# Shaping a minibinder against a Deinococcus DUF952 protein

The binder covered a mixed surface on its target, a DUF952 domain-containing protein from Deinococcus. Helices supplied a patch of aromatic and aliphatic side chains, while histidine, serine, glutamine and glutamate offered polar partners elsewhere in the site.

Target sequence: MTHITTPAAWAAAQRAGVYSAPSMEMQGFIHLSAPAQVIGVANFLYAGQSGLLLLVIDPAKLRAELRWEEYEPGSPHFPHLYGPLNLDAVTEVLPFEAGADGRFELPARLRS

Starting minibinder, 79 residues: SEEEELEREVEELYPKVVERLKKRSKRAAEIFKKLAKKLKNKKILARAMKSFLEIPNPTREDIDRFLDFLQEQIEEENQ

Here is the predicted structure of the unmutated complex.
Amino acid sequence: MTHITTPAAWAAAQRAGVYSAPSMEMQGFIHLSAPAQVIGVANFLYAGQSGLLLLVIDPAKLRAELRWEEYEPGSPHFPHLYGPLNLDAVTEVLPFEAGADGRFELPARLRS
Amino acid sequence: SEEEELEREVEELYPKVVERLKKRSKRAAEIFKKLAKKLKNKKILARAMKSFLEIPNPTREDIDRFLDFLQEQIEEENQ
Repeated sequence: MTHITTPAAWAAAQRAGVYSAPSMEMQGFIHLSAPAQVIGVANFLYAGQSGLLLLVIDPAKLRAELRWEEYEPGSPHFPHLYGPLNLDAVTEVLPFEAGADGRFELPARLRS
Repeated sequence: SEEEELEREVEELYPKVVERLKKRSKRAAEIFKKLAKKLKNKKILARAMKSFLEIPNPTREDIDRFLDFLQEQIEEENQ
């Protein structure tokens, strides 16, 4: 599992003891991504931004319920976390930078 | 100026995004209107709107992530 965040949001999570995102208030869960999915999200919304972080998450360590949901018939399944992200489930915090063209690639550690 | 060009671009794109959202969810369109008013960084807003409009049939996941992103950027401005 992966999740794109900012240094400010990650620092706030460390002070609070859990990570949350605006989606908790807006939809009732945190949107996560498989490594194969996260690049599309990055290029959709974060193109040209720098200083981002990629959280690497072990699903076996999650305390809240993880559901892989097809939001609409025929759409891809995405992992939705129905509660706060416990910090001990985050196994790595990687710098996540766009290339010179402003587009993202999966960090080498996560490529199969 | 660059700022004036961004404001014109936002004004051009804004009604297109509202109409696209209304086709799927009137509530999503109303949330977008509120977020677009709050977000001061017009460059980020314009870029996000362009990217959203490039999706011909946005899924509910696309809409969720688009709105969440705008809220996230507003929260970053308050840091």

The binder's fourth helix made most of the contacts, reaching target residues that included Pro22, Gln27, His31, Tyr46 and Tyr71. Its third helix and the following loop rested against target Phe44. Every structure and outcome here came from a computational prediction, and none was measured at the bench. Each design was compared with the best one so far, called the baseline.

## 1. Ile44Leu, Arg65Asn and Glu72Leu

Binder Ile44 grazed target Gln49, and binder Glu72 hydrogen-bonded to target Tyr46. Arg65 lay against target His31 and Val41 and hydrogen-bonded to Ser33 and the Leu32 backbone.

The design scored far below the baseline. Leu44 still grazed Gln49 and Leu72 met target Thr6 and Tyr46, but Asn65 kept only Val41. The lost hydrogen bonds probably mattered, although no single mutation could be blamed.

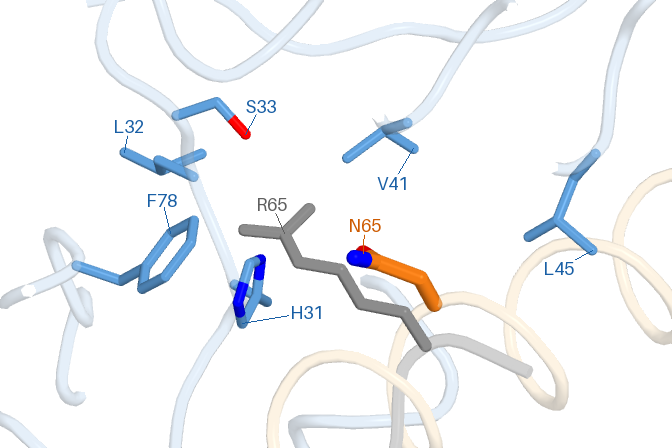
Arg65Asn is shown with the old side chain in gray, the new one in orange, and target residues including His31, Ser33 and Val41 in blue. The close-ups each come from a single predicted structure, whose polar contacts are dashed; the discussion ignores those that don't recur across predictions.

## 2. Glu61Arg

Binder Glu61 hydrogen-bonded to target His31 and His80 and leaned on Phe78. With its charge reversed, the design came out behind in the prediction.

Arg61 lay against target Tyr71 and Phe78 without bonding to the histidines, and binder Arg65 lost its bond to the target Leu32 backbone. Arginines one helical turn apart may have repelled or crowded each other.

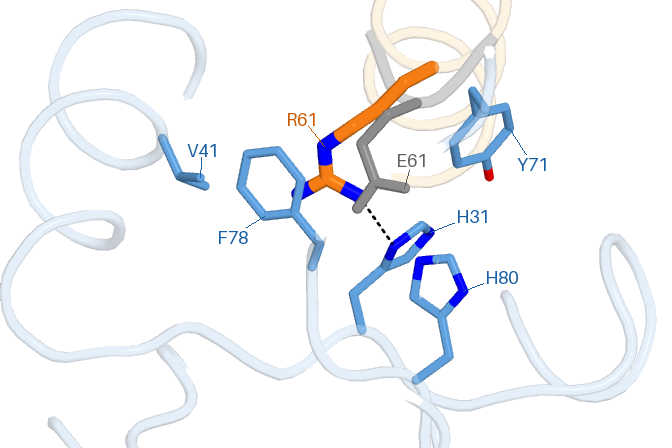
Glu61Arg is shown near target His31, Tyr71, Phe78 and His80.

## 3. Ser51Tyr, Asp68Tyr and Gln71Trp

Binder Ser51 hydrogen-bonded to the target Phe44 backbone, Asp68 bonded to target Gln27, and Gln71 rested on target Pro22 and Met26.

This aromatic trio scored far below the baseline. The binder could not be placed reliably, leaving no new contacts to interpret. The rings may together have been too bulky for the site.

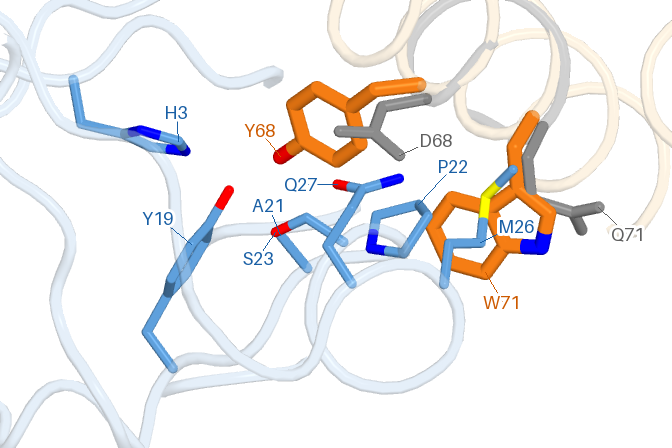
Asp68Tyr and Gln71Trp are laid onto the earlier design's pose, near target Pro22, Ser23, Met26 and Gln27.

## 4. Arg60Asn

Early in the binder's fourth helix, Arg60 touched target Tyr71 and hydrogen-bonded through its backbone to target Glu72. The asparagine version scored below the baseline.

Asn60 kept those contacts and added a hydrogen bond to target Glu72, so the local contacts did not explain the result. Farther along the helix, some packing against target Tyr46 and Ala8 disappeared. Removing a positive charge beside a glutamate may also have hurt.

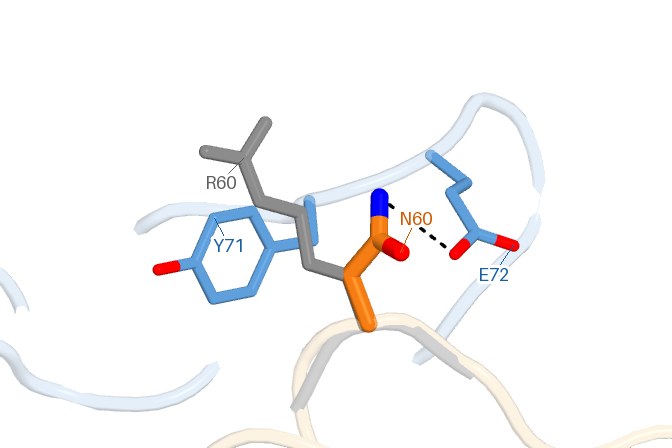
Arg60Asn appears beside target Tyr71 and Glu72.

## 5. Glu61Lys

Lysine replaced binder Glu61, the partner of target His31 and His80. In the prediction, this design came out far behind.

No dependable binding arrangement emerged. As with arginine, a plausible cause was the exchange of a hydrogen-bond acceptor for a positive charge close to binder Arg65.

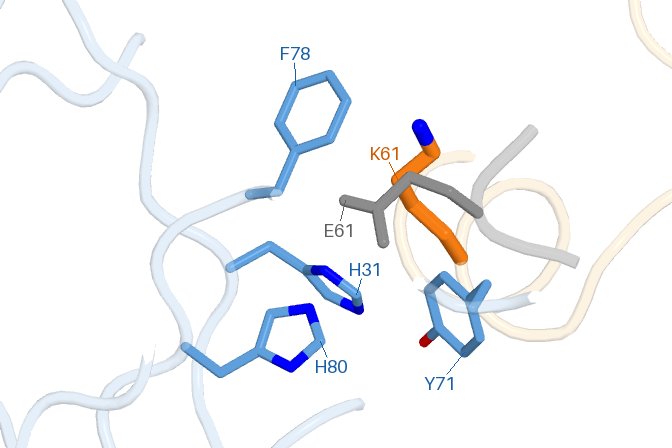
Glu61Lys is drawn with target His31, Tyr71, Phe78 and His80.

## 6. Asp68Glu

Midway along the fourth helix, binder Asp68 touched target Ser23 and hydrogen-bonded to Gln27. Lengthening it by one carbon gave a design that scored above the baseline, and the mutation was carried forward.

Glu68 reached target Pro22 and hydrogen-bonded to the side chain and backbone of Ser23. The backbone of binder Asp64 took up a bond to Gln27. The extra reach apparently positioned the same negative charge more favorably.

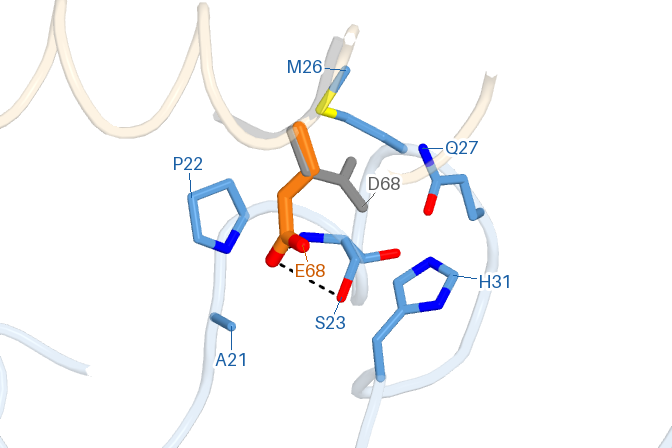
Asp68Glu is shown with target Pro22, Ser23 and Gln27.

## 7. Arg65Gln, Glu75Arg and Glu76Leu

Binder Arg65 hydrogen-bonded to target Leu32 and Ser33. Near the helix's end, Glu75 brushed target Pro22 and Glu76 bonded to target Thr6. The combination scored far below the new baseline.

Gln65 retained only target His31, while Arg75 and Leu76 made glancing contacts around target Ala9. Binder Glu72 also lost its bond to target Tyr46. Polar contacts seemed to have been surrendered with little packing in return.

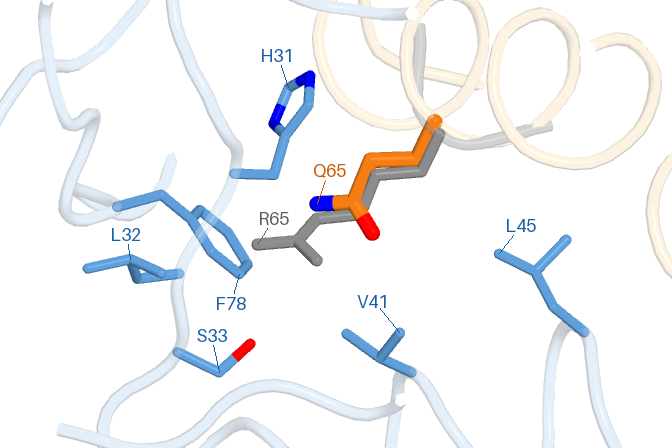
Arg65Gln appears among target His31, Leu32, Ser33 and Val41.

## 8. Arg65Leu

Here binder Arg65, which spanned target His31, Leu32, Ser33 and Val41, was changed alone. The design came out behind in the prediction.

Leu65 sat against His31, but a hydrocarbon side chain cannot form arginine's hydrogen bonds. With the rest of this sequence unchanged, its packing apparently did not repay that loss.

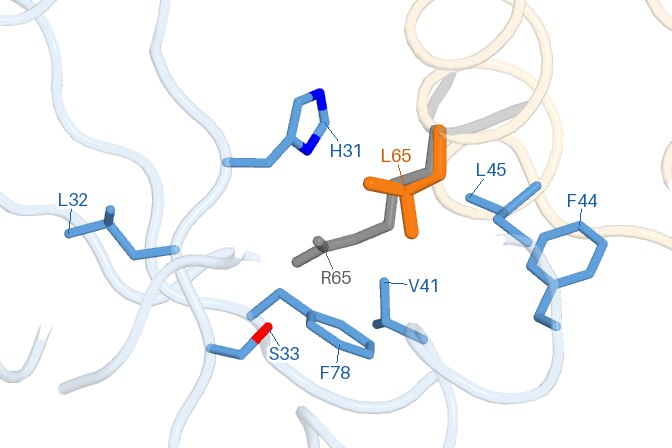
Arg65Leu is drawn with target His31, Leu32, Ser33 and Val41.

## 9. Glu61Arg

This mutation returned with Glu68 now in the binder, again removing the partner of target His31 and His80. It scored below the baseline.

Arg61 reached target Tyr71 and Phe78, while binder Arg65 lost its bonds to target Leu32 and Ser33. The repeated disturbance suggested that the neighboring arginines interfered with each other.

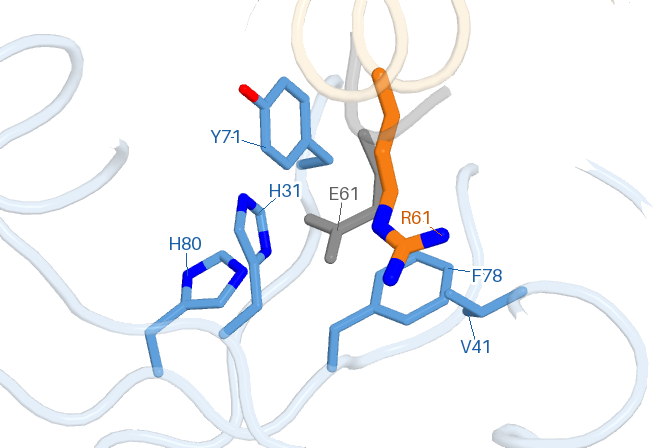
Glu61Arg appears with target His31, Tyr71, Phe78 and His80.

## 10. Glu72Met

Binder Glu72 hydrogen-bonded to target Tyr46. Methionine put the design behind the baseline in the prediction.

Met72 nestled against target Pro22 and Tyr46, but the hydrogen bond was gone. A tyrosine hydroxyl is a good donor to a carboxylate, and nonpolar contact was probably a poor substitute.

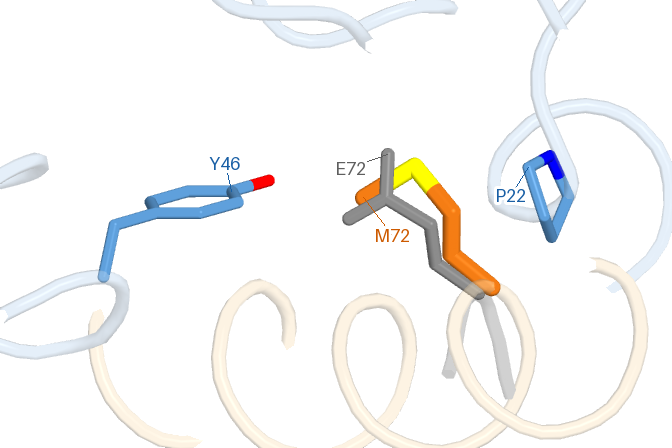
Glu72Met is shown beside target Pro22 and Tyr46.

## 11. Phe52Leu, Glu61Arg and Arg65Leu

Phe52, in the binder's third helix, rested on target Phe44. Binder Glu61 hydrogen-bonded to target His31 and His80, and Arg65 to target Leu32 and Ser33. Together the mutations came out ahead in the prediction, and all three entered the baseline.

Leu52 only skimmed Phe44, Arg61 lay against target Tyr71 and Phe78, and Leu65 met His31. Binder Asp62, Asp64 and Phe66 gained packing against target Phe44, Tyr71 and Leu45, respectively.

Glu61Arg and Arg65Leu had each lost ground alone. Combined, they moved the arginine one turn along the helix, perhaps letting it reach the aromatic rings without a competing charge at 65. Phe52Leu was never tested alone, so its share remained unknown.

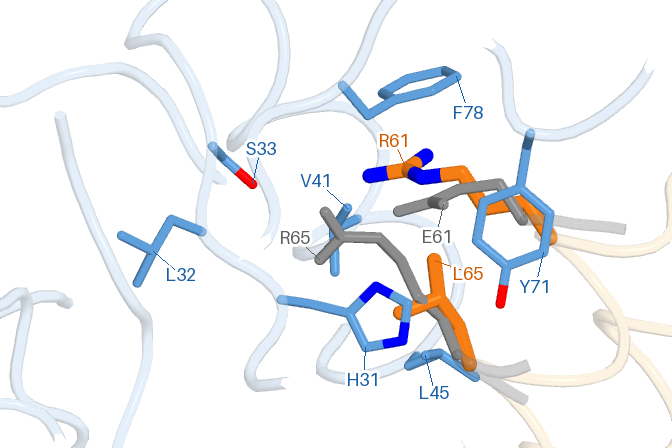
Arg65Leu and Glu61Arg are shown with target His31, Ser33, Tyr71 and Phe78.

## 12. Leu65Thr

Binder Leu65 sat against target His31. With threonine there, the design scored far below the new baseline.

Thr65 made only faint contact with target His31, Phe44 and Leu45. Binder Arg61 gained a bond to target Ser33, but Asp62 lost target Phe44 and Asp64 lost target Tyr71. Threonine, shorter and less favorable in helices, probably filled the space poorly.

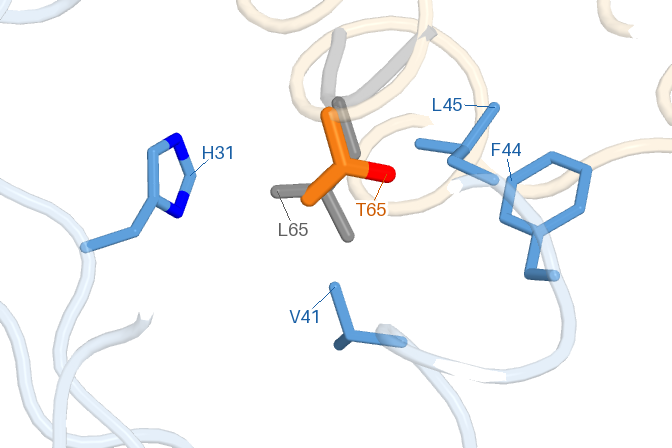
Leu65Thr is drawn near target His31, Val41, Phe44 and Leu45.

## 13. Asp64Ile

Binder Asp64 lay against target Gln27 and Tyr71, hydrogen-bonding to the former through its backbone and the latter through its side chain. The mutation came out far behind in the prediction.

Ile64 preserved the packing without the hydrogen bonds, and binder Glu68 lost its hold on target Pro22 and Ser23. Aspartate thus seemed to help position the neighboring turn of helix as well as its own.

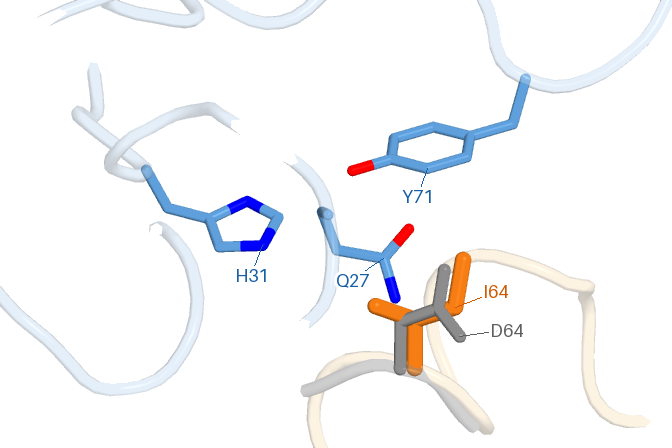
Asp64Ile appears with target Gln27, His31 and Tyr71.

## 14. Arg60Pro, Glu68Phe and Gln71Met

In this baseline, binder Arg60 formed a salt bridge with target Glu72, Glu68 hydrogen-bonded to target Ser23, and Gln71 touched target Pro22 and Met26. The resulting design scored far below it.

Pro60 still touched target Tyr71 and Glu72, Phe68 spread across target Ser23, Met26, Gln27 and His31, and Met71 kept only Met26. Losing the salt bridge and serine bonds likely outweighed the ring's broad contact, though the effects could not be separated.

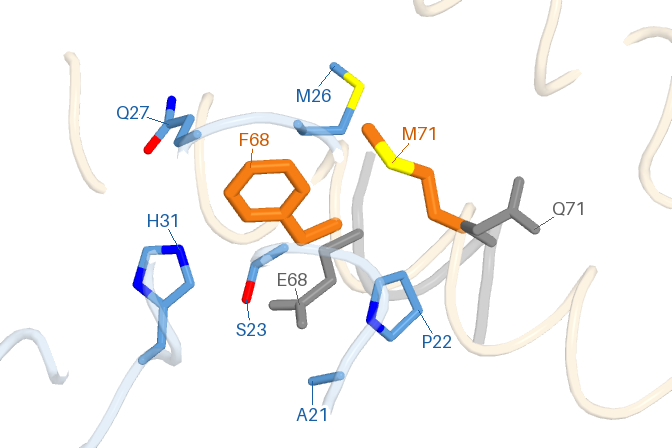
Glu68Phe and Gln71Met are shown near target Pro22, Ser23, Met26 and Gln27.

## 15. Phe69Tyr

Binder Phe69 rested on target Leu45 and Tyr46. Adding a hydroxyl left the design about level with the baseline, and phenylalanine stayed.

Tyr69 kept that packing and hydrogen-bonded to target Gln49. The new bond may merely have offset the cost of drawing the hydroxyl away from water.

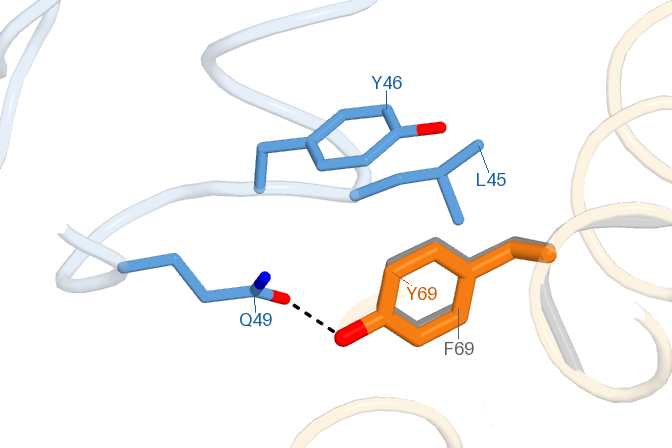
Phe69Tyr is drawn with target Leu45, Tyr46 and Gln49.

## 16. Lys22Arg, Lys40Arg and Pro56Glu

Lys22 lay in the binder's first helix, and Lys40 and Pro56 in its loops. None consistently touched the target. The design scored about even with the baseline and was not kept.

The replacements made no lasting contact either, which probably explained the indifference.

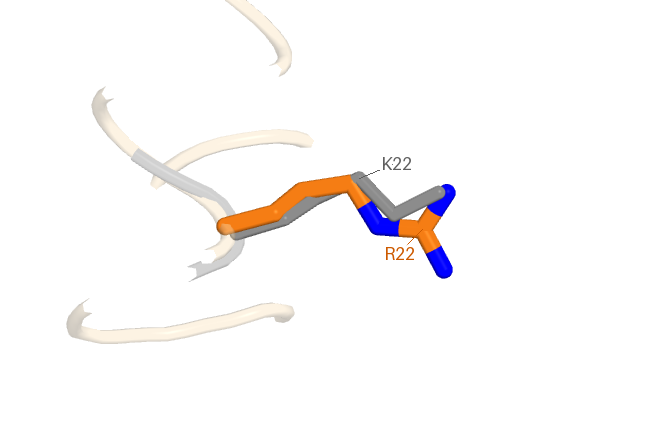
Lys22Arg is shown with no target residue close enough to draw.

## 17. Arg61Glu

Binder Arg61, lying against target Tyr71 and Phe78, was returned to its original glutamate. The reversion came out behind in the prediction, so arginine remained.

Glu61 recovered its hydrogen bonds to target His31 and His80 and kept Phe78, but lost Tyr71. Glutamate had been preferred alongside binder Phe52 and Arg65, whereas arginine was preferred alongside Leu52 and Leu65. One reading was that this part of the target suited a single arginine at binder position 61 or 65.

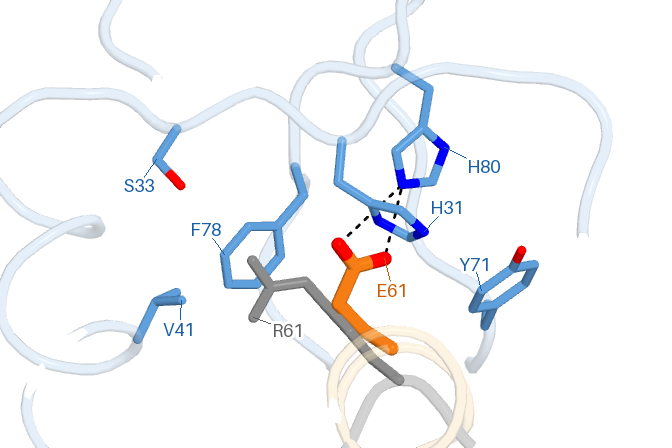
Arg61Glu appears among target His31, Tyr71, Phe78 and His80.

## The final design and what the target wanted

Design 11 was the best overall, carrying Phe52Leu, Glu61Arg, Arg65Leu and the earlier Asp68Glu. It scored far above the starting design, and its interface was predicted with confidence.

Final sequence: SEEEELEREVEELYPKVVERLKKRSKRAAEIFKKLAKKLKNKKILARAMKSLLEIPNPTRRDIDLFLEFLQEQIEEENQ

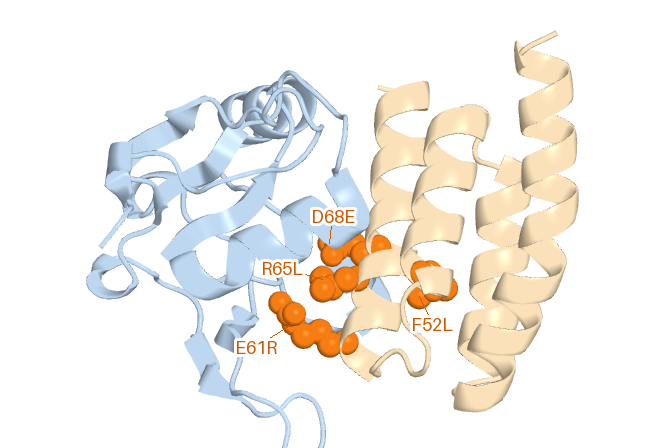
The final complex is shown with the target in pale blue, the binder in pale orange, and side chains that differ from the start as orange spheres.

The predictions favored a fourth helix with well-placed acidic side chains: Asp64 for target Tyr71, Glu68 for target Ser23, and binder Glu72 for target Tyr46. They preferred arginine to asparagine at binder position 60, beside target Glu72. At position 69, phenylalanine and tyrosine served about equally against target Leu45 and Tyr46. Binder Ser51 and Ile55 covered target Phe44, although their individual importance was not tested.

Binder positions 61 and 65 were best chosen together. The favored arrangement, found alongside Leu52, set Arg61 against target Tyr71 and Phe78 and Leu65 against target His31. The predictions disfavored positive charges at both positions, threonine in place of Leu65, several large rings introduced at once, and nonpolar replacements for the acidic residues at 64 and 72. Rings at 68 also fared poorly, though they were only tried alongside other mutations.